The target is a Y-family DNA polymerase from Azospirillum.

Target sequence: MVEREAERTARRILSLWLPRLPTDAHSRRHPERRDHPLAAILTERGRLGVAAVNRAAAAAGVHPGMSLADARAIEPTLAVFDAEAESDARLLERIAGWCTRYTPWTAPDGPDGVALDITGCAHLFGGEEAMAADLSARLTAAGFESRISVADTPAAAWALARFGKCGREAPTLTLPRWAGGGIWPSPAQRGRGGPAKREGGGNRADALLSPLPVPALRLPAATVN

Starting minibinder sequence: GISEKEKEELHRDVLELDSPETLEKIFKRVKKLAKKEDNPENRKTLKKVEKEVEKAQKNPEAVSPEEIRYLKLLLLAILADILFGGVVN

The predicted pose of the binder on its target:
Amino acid sequence: MVEREAERTARRILSLWLPRLPTDAHSRRHPERRDHPLAAILTERGRLGVAAVNRAAAAAGVHPGMSLADARAIEPTLAVFDAEAESDARLLERIAGWCTRYTPWTAPDGPDGVALDITGCAHLFGGEEAMAADLSARLTAAGFESRISVADTPAAAWALARFGKCGREAPTLTLPRWAGGGIWPSPAQRGRGGPAKREGGGNRADALLSPLPVPALRLPAATVN
Amino acid sequence: GISEKEKEELHRDVLELDSPETLEKIFKRVKKLAKKEDNPENRKTLKKVEKEVEKAQKNPEAVSPEEIRYLKLLLLAILADILFGGVVN
């Protein structure tokens, strides 16, 4: 028999994105740098470039993709460190393991995200919004910026966490412009959360989103509860 | 103390918890590990679980699958903090 994912009604995936993971990780080890403009630097073909920035560096106008020389011209006091992709990946794996406090089914999702299958788990936390708020609050207390979205598939949740906010951080996923305004049925039928986020006309969301790879589950074989 | 391998085995055992018959053994293993940590939130959660384990022992036939899932998540909250909390707390 074919196991059909579409036959599981009420499937709910939470996508956690840590947009500043490399600089947040560094700031935890070097708290004196937390509020100072800070950038992770990567050498690529003999040239030093900005790979990641914290909020203070971004506010100063420093962005990923700049050369270090250009970044220093914009912000002369910029603190820098060598990017540590392996250490960050191990940290992300540990964050994914820590997320099992919410659901047994977690996995890293790319270099800076975690996917959680929260199907049937959210009511134990007072709903999807309450679960997301608890997760966000704990990550903030630990020094990590995060964005969280919930959807019926891993790909949709991932895309919403990254591209569901246009401009500053605004748009709710109320879906007033979608012809498919029912993309987000009332969460009350699924665990009493309202929409977790606003729909932005964001970033080509409805016309340009392509299917995103679903990460392989790396959880133990206990997939049913 | 308990090795990293043994901690990982306990985490897997909690993830696979599905019956009241193994609940007390798993709880005792988590409690032993949690006593080595000084974490007030985990102590509070541990007291909740202990109360529910005692109820389950007195009336095992009344323990529902939903209650087992609830206790599993409480144990995971403690254990995830112990195993991974240094990178989040």

All structures and outcomes here are computed rather than measured, with each effect drawn from a comparison of predicted interfaces.

The first round changes D to A at position 81, in the binder's fourth helix, and the design ranks lower than the start. D81 only grazes the target's W98 and R101, and alanine keeps no lasting contact. The binder shifts, bringing its V88 against the target's R138 and A142, but that does not make up the difference. A negative charge near R101 may be useful even without close contact. The starting design remains the current lead.

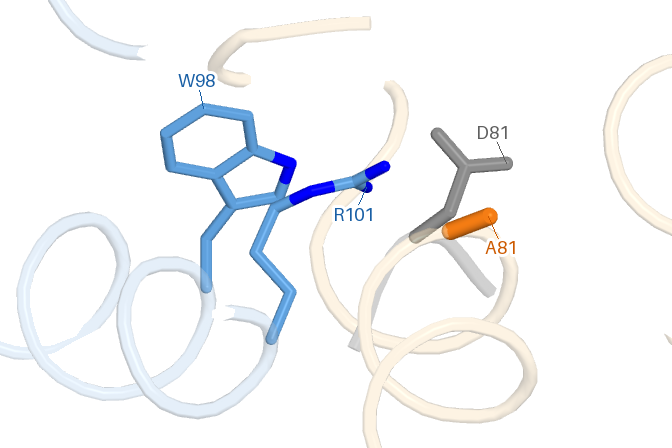
D to A at binder position 81, with the old side chain in gray, the new one in orange and the target's W98 and R101 in blue. In every panel, a dashed line is a polar contact in that particular model; the description keeps to bonds found in a majority of the models.

Next comes A to L at position 80, one step back along the helix. This variant ranks far lower. A80 rests against the target's W98 and R101, and with leucine there, the prediction cannot place the binder reliably. The likely reason is space: where a helix lies this close to its partner, a methyl group fits but a larger side chain would push the two apart.

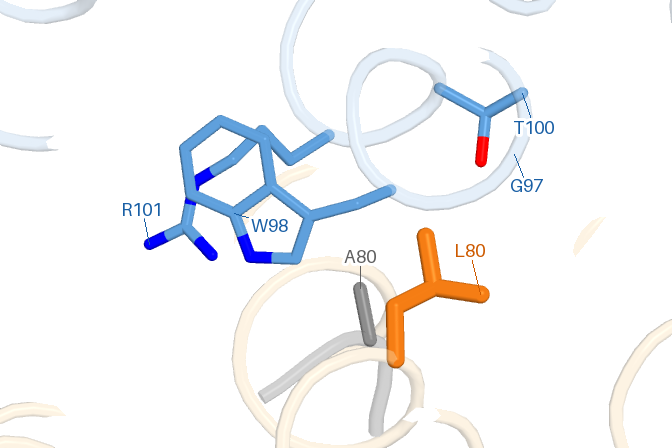
A to L at binder position 80, with the target's G97, W98, T100 and R101.

Changing F to A at position 84 also drops the design far down the ranking. One turn beyond A80, the binder's F84 lies against the target's R94, G97 and W98, and without it no convincing arrangement of the complex emerges. Glycine has no side chain, so G97 probably leaves a hollow in the target helix that a flat ring can cover and alanine cannot.

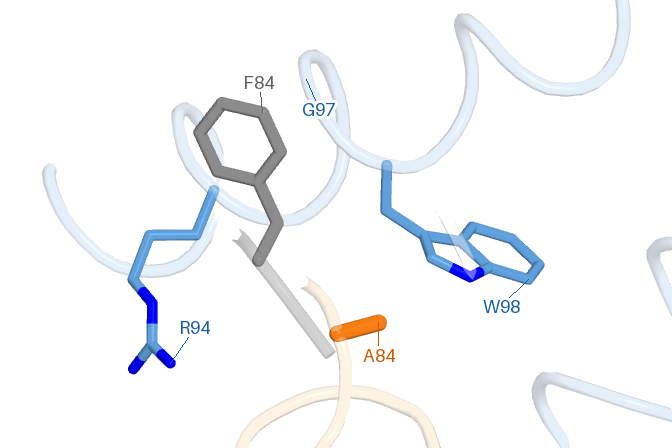
F to A at binder position 84, beside the target's R94, G97 and W98.

Round four pairs A to F at position 80 with V to L at position 87, and the result ranks far lower. In the current lead, V87 touches the target's L91 and R94 while its backbone hydrogen bonds to R28. The variant's placement is too uncertain to read new contacts from. Crowding at position 80, against the target's W98 and R101, would agree with round two, though the substitution at 87 may contribute.

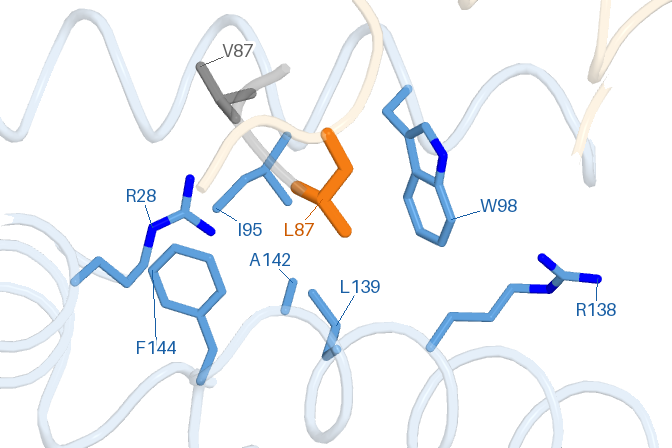
V to L at binder position 87, with target residues including R28, I95, W98 and A142.

With R to F at position 69, early in the fourth helix, the design ranks higher. R69 has no stable partner, whereas the phenylalanine settles against the target's P104, W105, C121 and L124. The binder moves, and its L76 now meets the target's T100. The patch around the ring is largely nonpolar, which plausibly suits an aromatic group better than a charged one that prefers water. This design becomes the current lead.

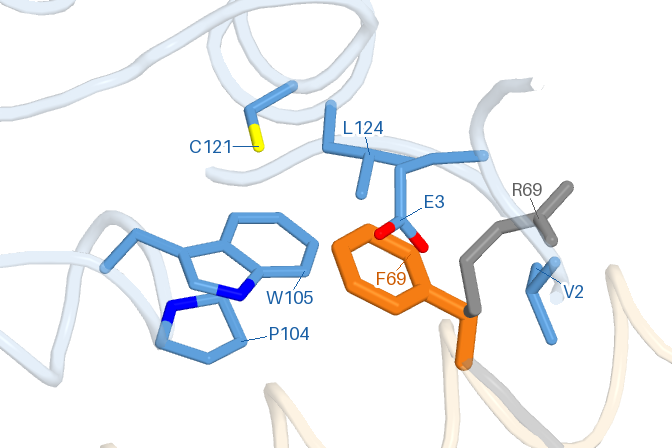
R to F at binder position 69, with the old binder laid onto the new pose and target residues including P104, W105, C121 and L124.

The neighboring substitution, Y to K at position 70, ranks higher too. In the current lead the tyrosine only brushes the target's L124, while the lysine lies against it as the binder repositions again. Lysine carries its charge at the end of a flexible hydrocarbon stem, which may fit along a leucine more easily than a rigid ring does. K70 is carried forward with F69.

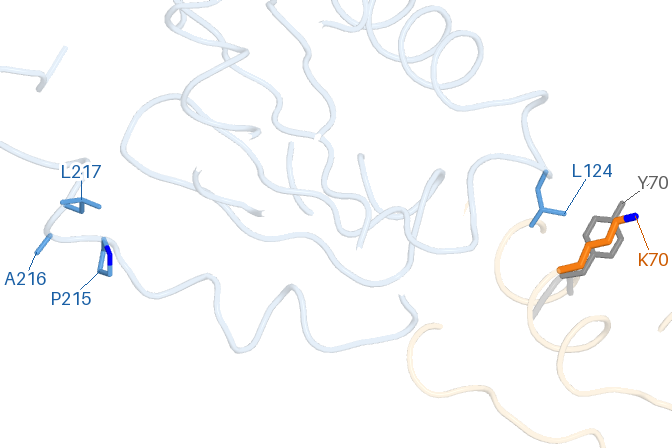
Y to K at binder position 70, with the target's L124, P215, A216 and L217.

Round seven combines F to H at position 84 with V to I at position 88. The pair ranks far below the current lead. Histidine still touches the target's G97 and W98 but loses R94, and isoleucine keeps the target's W98 but loses A142. A smaller, more polar ring may cover this surface poorly, and the larger residue at 88 may fit less neatly, but the two effects cannot be separated.

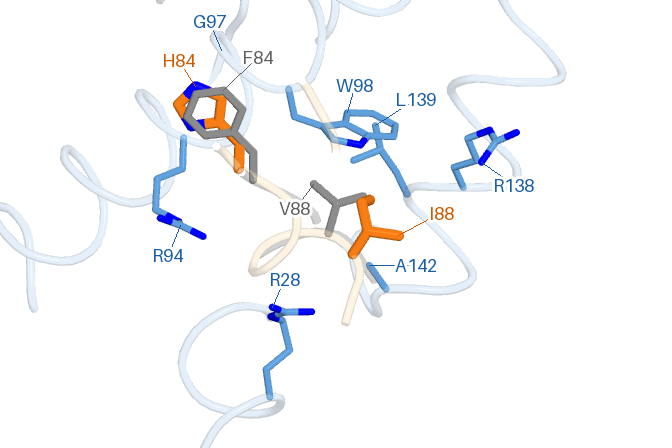
F to H at binder position 84 and V to I at position 88, with target residues including R94, G97, W98 and A142.

Two more substitutions in the fourth helix, L to M at position 79 and L to V at position 83, together move the design higher. Position 79 has no persistent contact with the target before or after. Position 83 keeps its hydrogen bond to the target's R94, which uses the backbone and so needs no particular side chain. The contacts do not explain the gain. Both substitutions join the current lead.

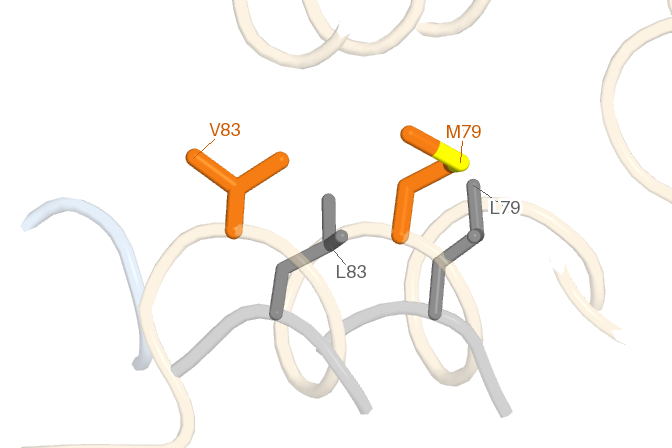
L to M at binder position 79 and L to V at position 83, with no target residue near enough to draw.

Round nine makes F to M at position 69 and F to R at position 84, and ranks far lower. The current lead has F69 on the target's P104, W105 and C121, and F84 on its R94, G97 and W98. With both rings gone, the binder has no dependable predicted position. Methionine lacks a ring's flat face, and arginine would bring a positive charge close to R94, so either could be responsible.

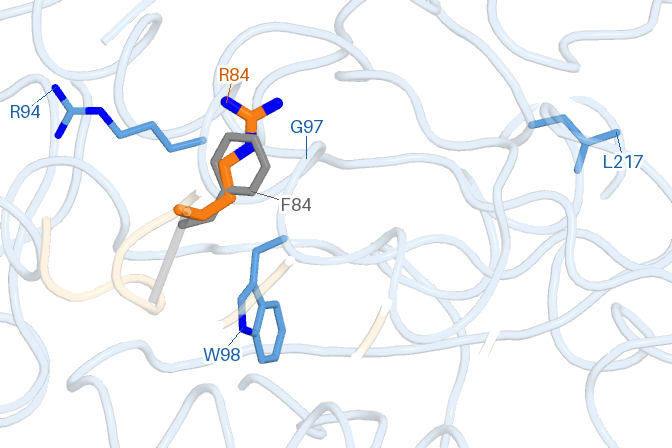
F to R at binder position 84, with the target's R94, G97, W98 and L217.

E to A at position 41, in the third helix, is then tried with L to F at position 73, in the fourth. This design also lands far lower. Alanine gives up the salt bridges from E41 to the target's R101 and R138. The new ring at 73 keeps leucine's contacts with the target's T103, P104 and L124 and adds Y102, C121 and F125, but the binder's F69 comes away from P104, W105 and C121. Lost charge pairing, competition between two rings for one patch, or both could account for the fall.

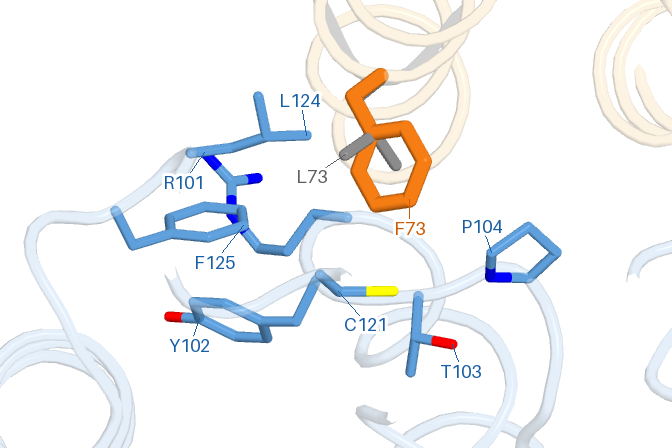
L to F at binder position 73, with target residues including Y102, T103, P104, C121, L124 and F125.

The next round changes E to L at position 16, in the first helix, and K to T at position 72, in the fourth. It ranks far lower. E16 has no regular contact with the target and K72 only skims the target's P104, yet the variant cannot be placed with any certainty. Such sparse contacts offer no explanation for so large an effect.

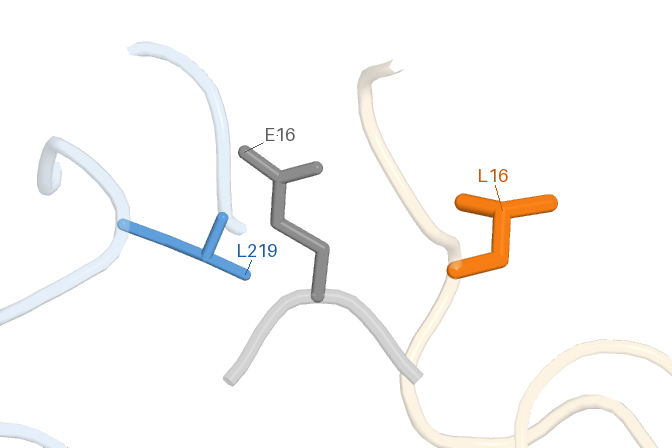
E to L at binder position 16, with the variant laid onto the earlier design's pose and the target's L219 shown.

Swapping K to R at position 44 leaves the ranking about where it was. Neither side chain at this third-helix site engages the target consistently, and both are positive, so the interface probably sees little difference. The current lead keeps K44.

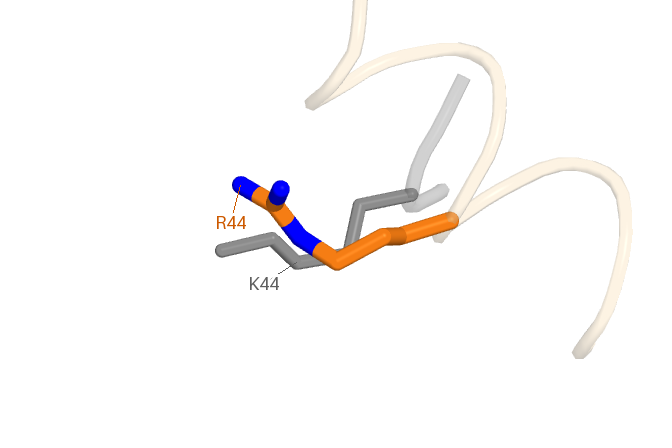
K to R at binder position 44, with no target residue within drawing distance.

Round thirteen brings A to K at position 77 and G to D at position 86, and the design ranks higher. D86 retains glycine's backbone hydrogen bond to the target's R28 and adds a salt bridge to R94. K77 presses against the target's R101, which alanine hardly reaches, although this puts two positive charges close together. The binder's L73 also loses touch with the target's T103. The new salt bridge is a plausible source of the gain, but neither substitution is tested alone. Both are carried forward.

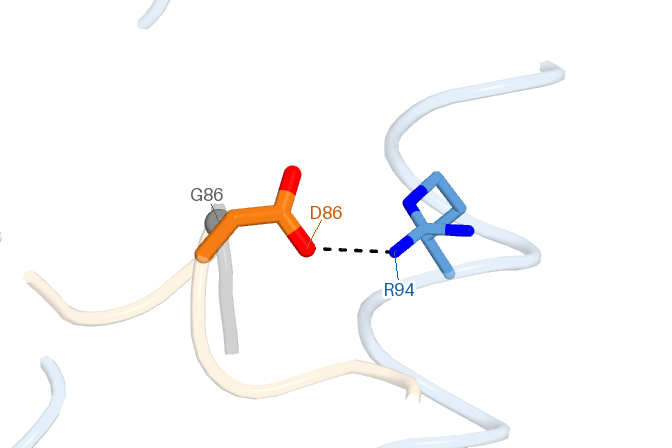
G to D at binder position 86, next to the target's R94.

Following that with K to R at position 77 makes little difference to the ranking. Arginine stays against the target's R101, reaches F125 and donates a hydrogen bond to the backbone of L124. These extra contacts bring no clear benefit, perhaps because holding a long, charged side chain in place has a cost of its own. K77 stays.

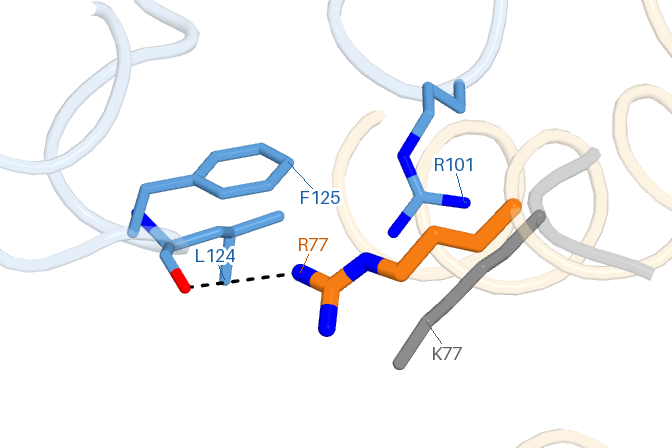
K to R at binder position 77, with the target's R101, L124 and F125.

Back in the first helix, H to L at position 11 ranks lower. H11 both leans on the target's T100 and hydrogen bonds to it, while leucine makes only glancing contact. A hydrocarbon side chain cannot form that bond, which suggests that this spot favors a polar partner. The current lead retains histidine.

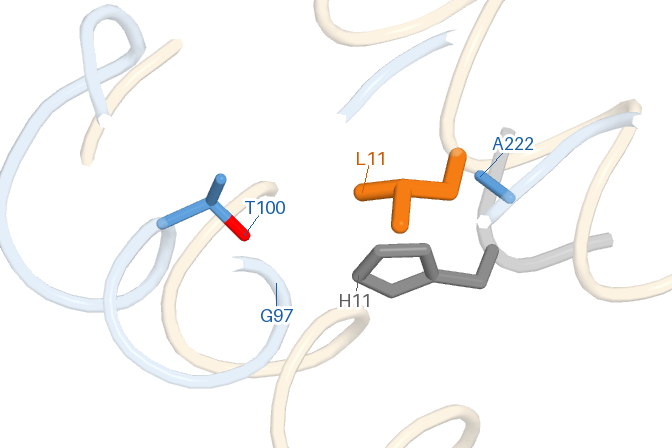
H to L at binder position 11, with the target's G97, T100 and A222.

The substitution G to R at position 85 ranks about level with the current lead. Glycine lies just at the edge of the target's W98, and arginine finds no lasting partner, presumably because it points toward solvent. The binder's V87 slips off the target's L91 with little apparent consequence. The substitution is not kept.

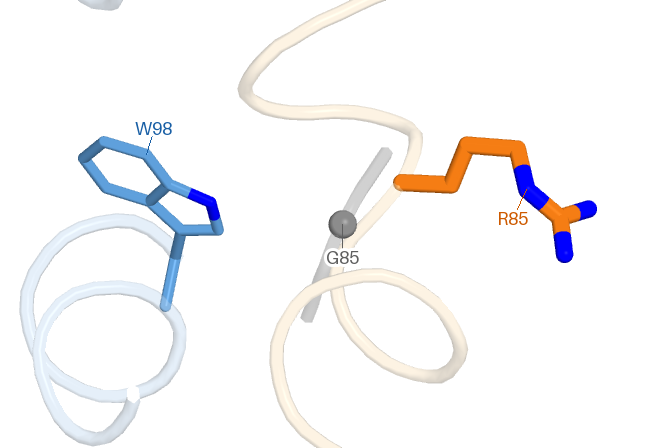
G to R at binder position 85, near the target's W98.

Round seventeen joins L to F at position 76 with F to Y at position 84, and the design ranks far lower. Locally little changes: position 76 still meets the target's P104, and tyrosine touches R94, G97 and W98 just as phenylalanine does. The losses appear elsewhere in the binder, as F69 leaves the target's P104, V83 loses its backbone hydrogen bond to R94, and V87 parts from L91. Extra bulk at either site may nudge the helix out of place, with effects at both ends.

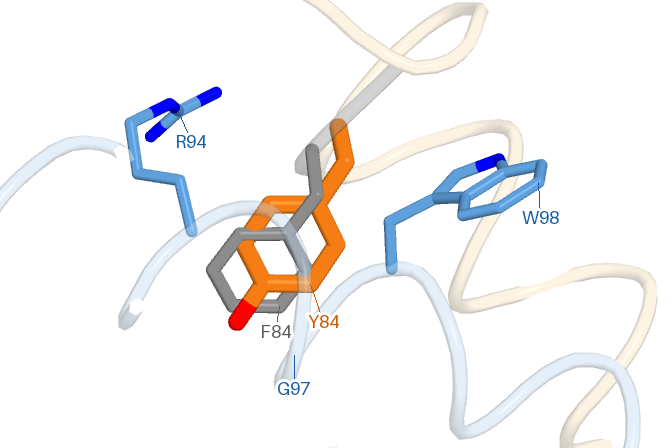
F to Y at binder position 84, with the target's R94, G97 and W98.

Reversing a charge, E to K at position 16, leaves the ranking essentially unchanged. Neither residue holds a contact with the target, though the binder's K72 now rests on the target's P104. The negative charge at 16 thus seems dispensable, so the fall in round eleven more likely involves the leucine itself, the threonine at 72, or their combination. E16 stays.

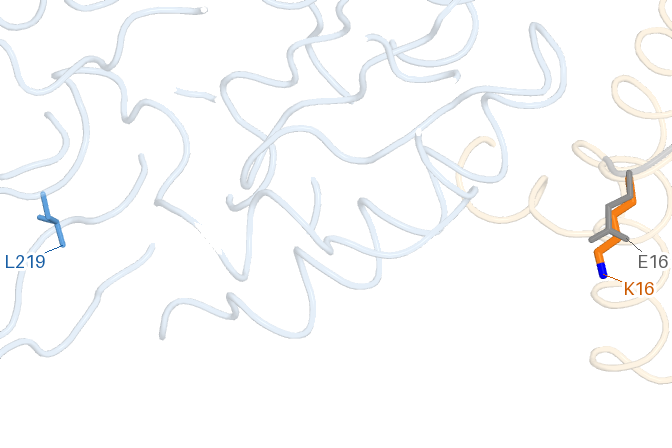
E to K at binder position 16, with the target's L219.

The best design overall is the one from round thirteen, which ranks far higher than the start and has a confidently predicted interface. It carries R to F at position 69, Y to K at 70, A to K at 77, L to M at 79, L to V at 83 and G to D at 86, all in the fourth helix.

Final sequence: GISEKEKEELHRDVLELDSPETLEKIFKRVKKLAKKEDNPENRKTLKKVEKEVEKAQKNPEAVSPEEIFKLKLLLLKIMADIVFGDVVN

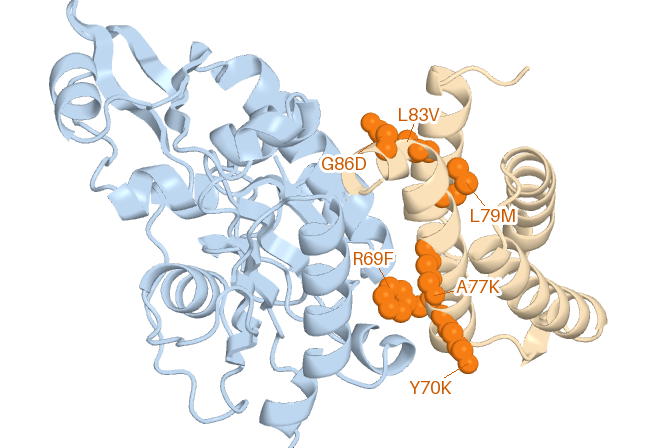
The whole final complex, with the target in pale blue, the binder in pale orange and the side chains that differ from the start as orange spheres.

Against this target, the predictions favor a long helix spanning two largely nonpolar patches. On the patch formed by the target's P104, C121 and L124, they prefer phenylalanine to arginine at binder position 69 and lysine to tyrosine at 70, with leucines at 15, 73 and 76 completing the surface. Along the target helix bearing R94, G97 and W98, they favor a small alanine at binder position 80 and phenylalanine at 84, with valines at 87 and 88 alongside.

Polar contacts frame these patches. The favored design offers a hydrogen-bonding histidine at 11 to the target's T100, and acidic side chains to the target's arginines: E41 for R101 and R138, and D86 for R94. The binder's backbone at 83, 86 and 87 adds hydrogen bonds to the target's R94 and R28. The predictions also favor keeping D81, while the evidence for E41 and D86 comes only from paired substitutions.

The clearest things to avoid are bulk at binder position 80, loss of the ring at 84 and loss of the hydrogen bond at 11. Every design that replaces F84 ranks far lower, although only alanine is tested alone. Additional rings at 73 or 76 also appear only in far lower-ranked pairs, so a new contact is best judged by whether the rest of the predicted interface stays in place.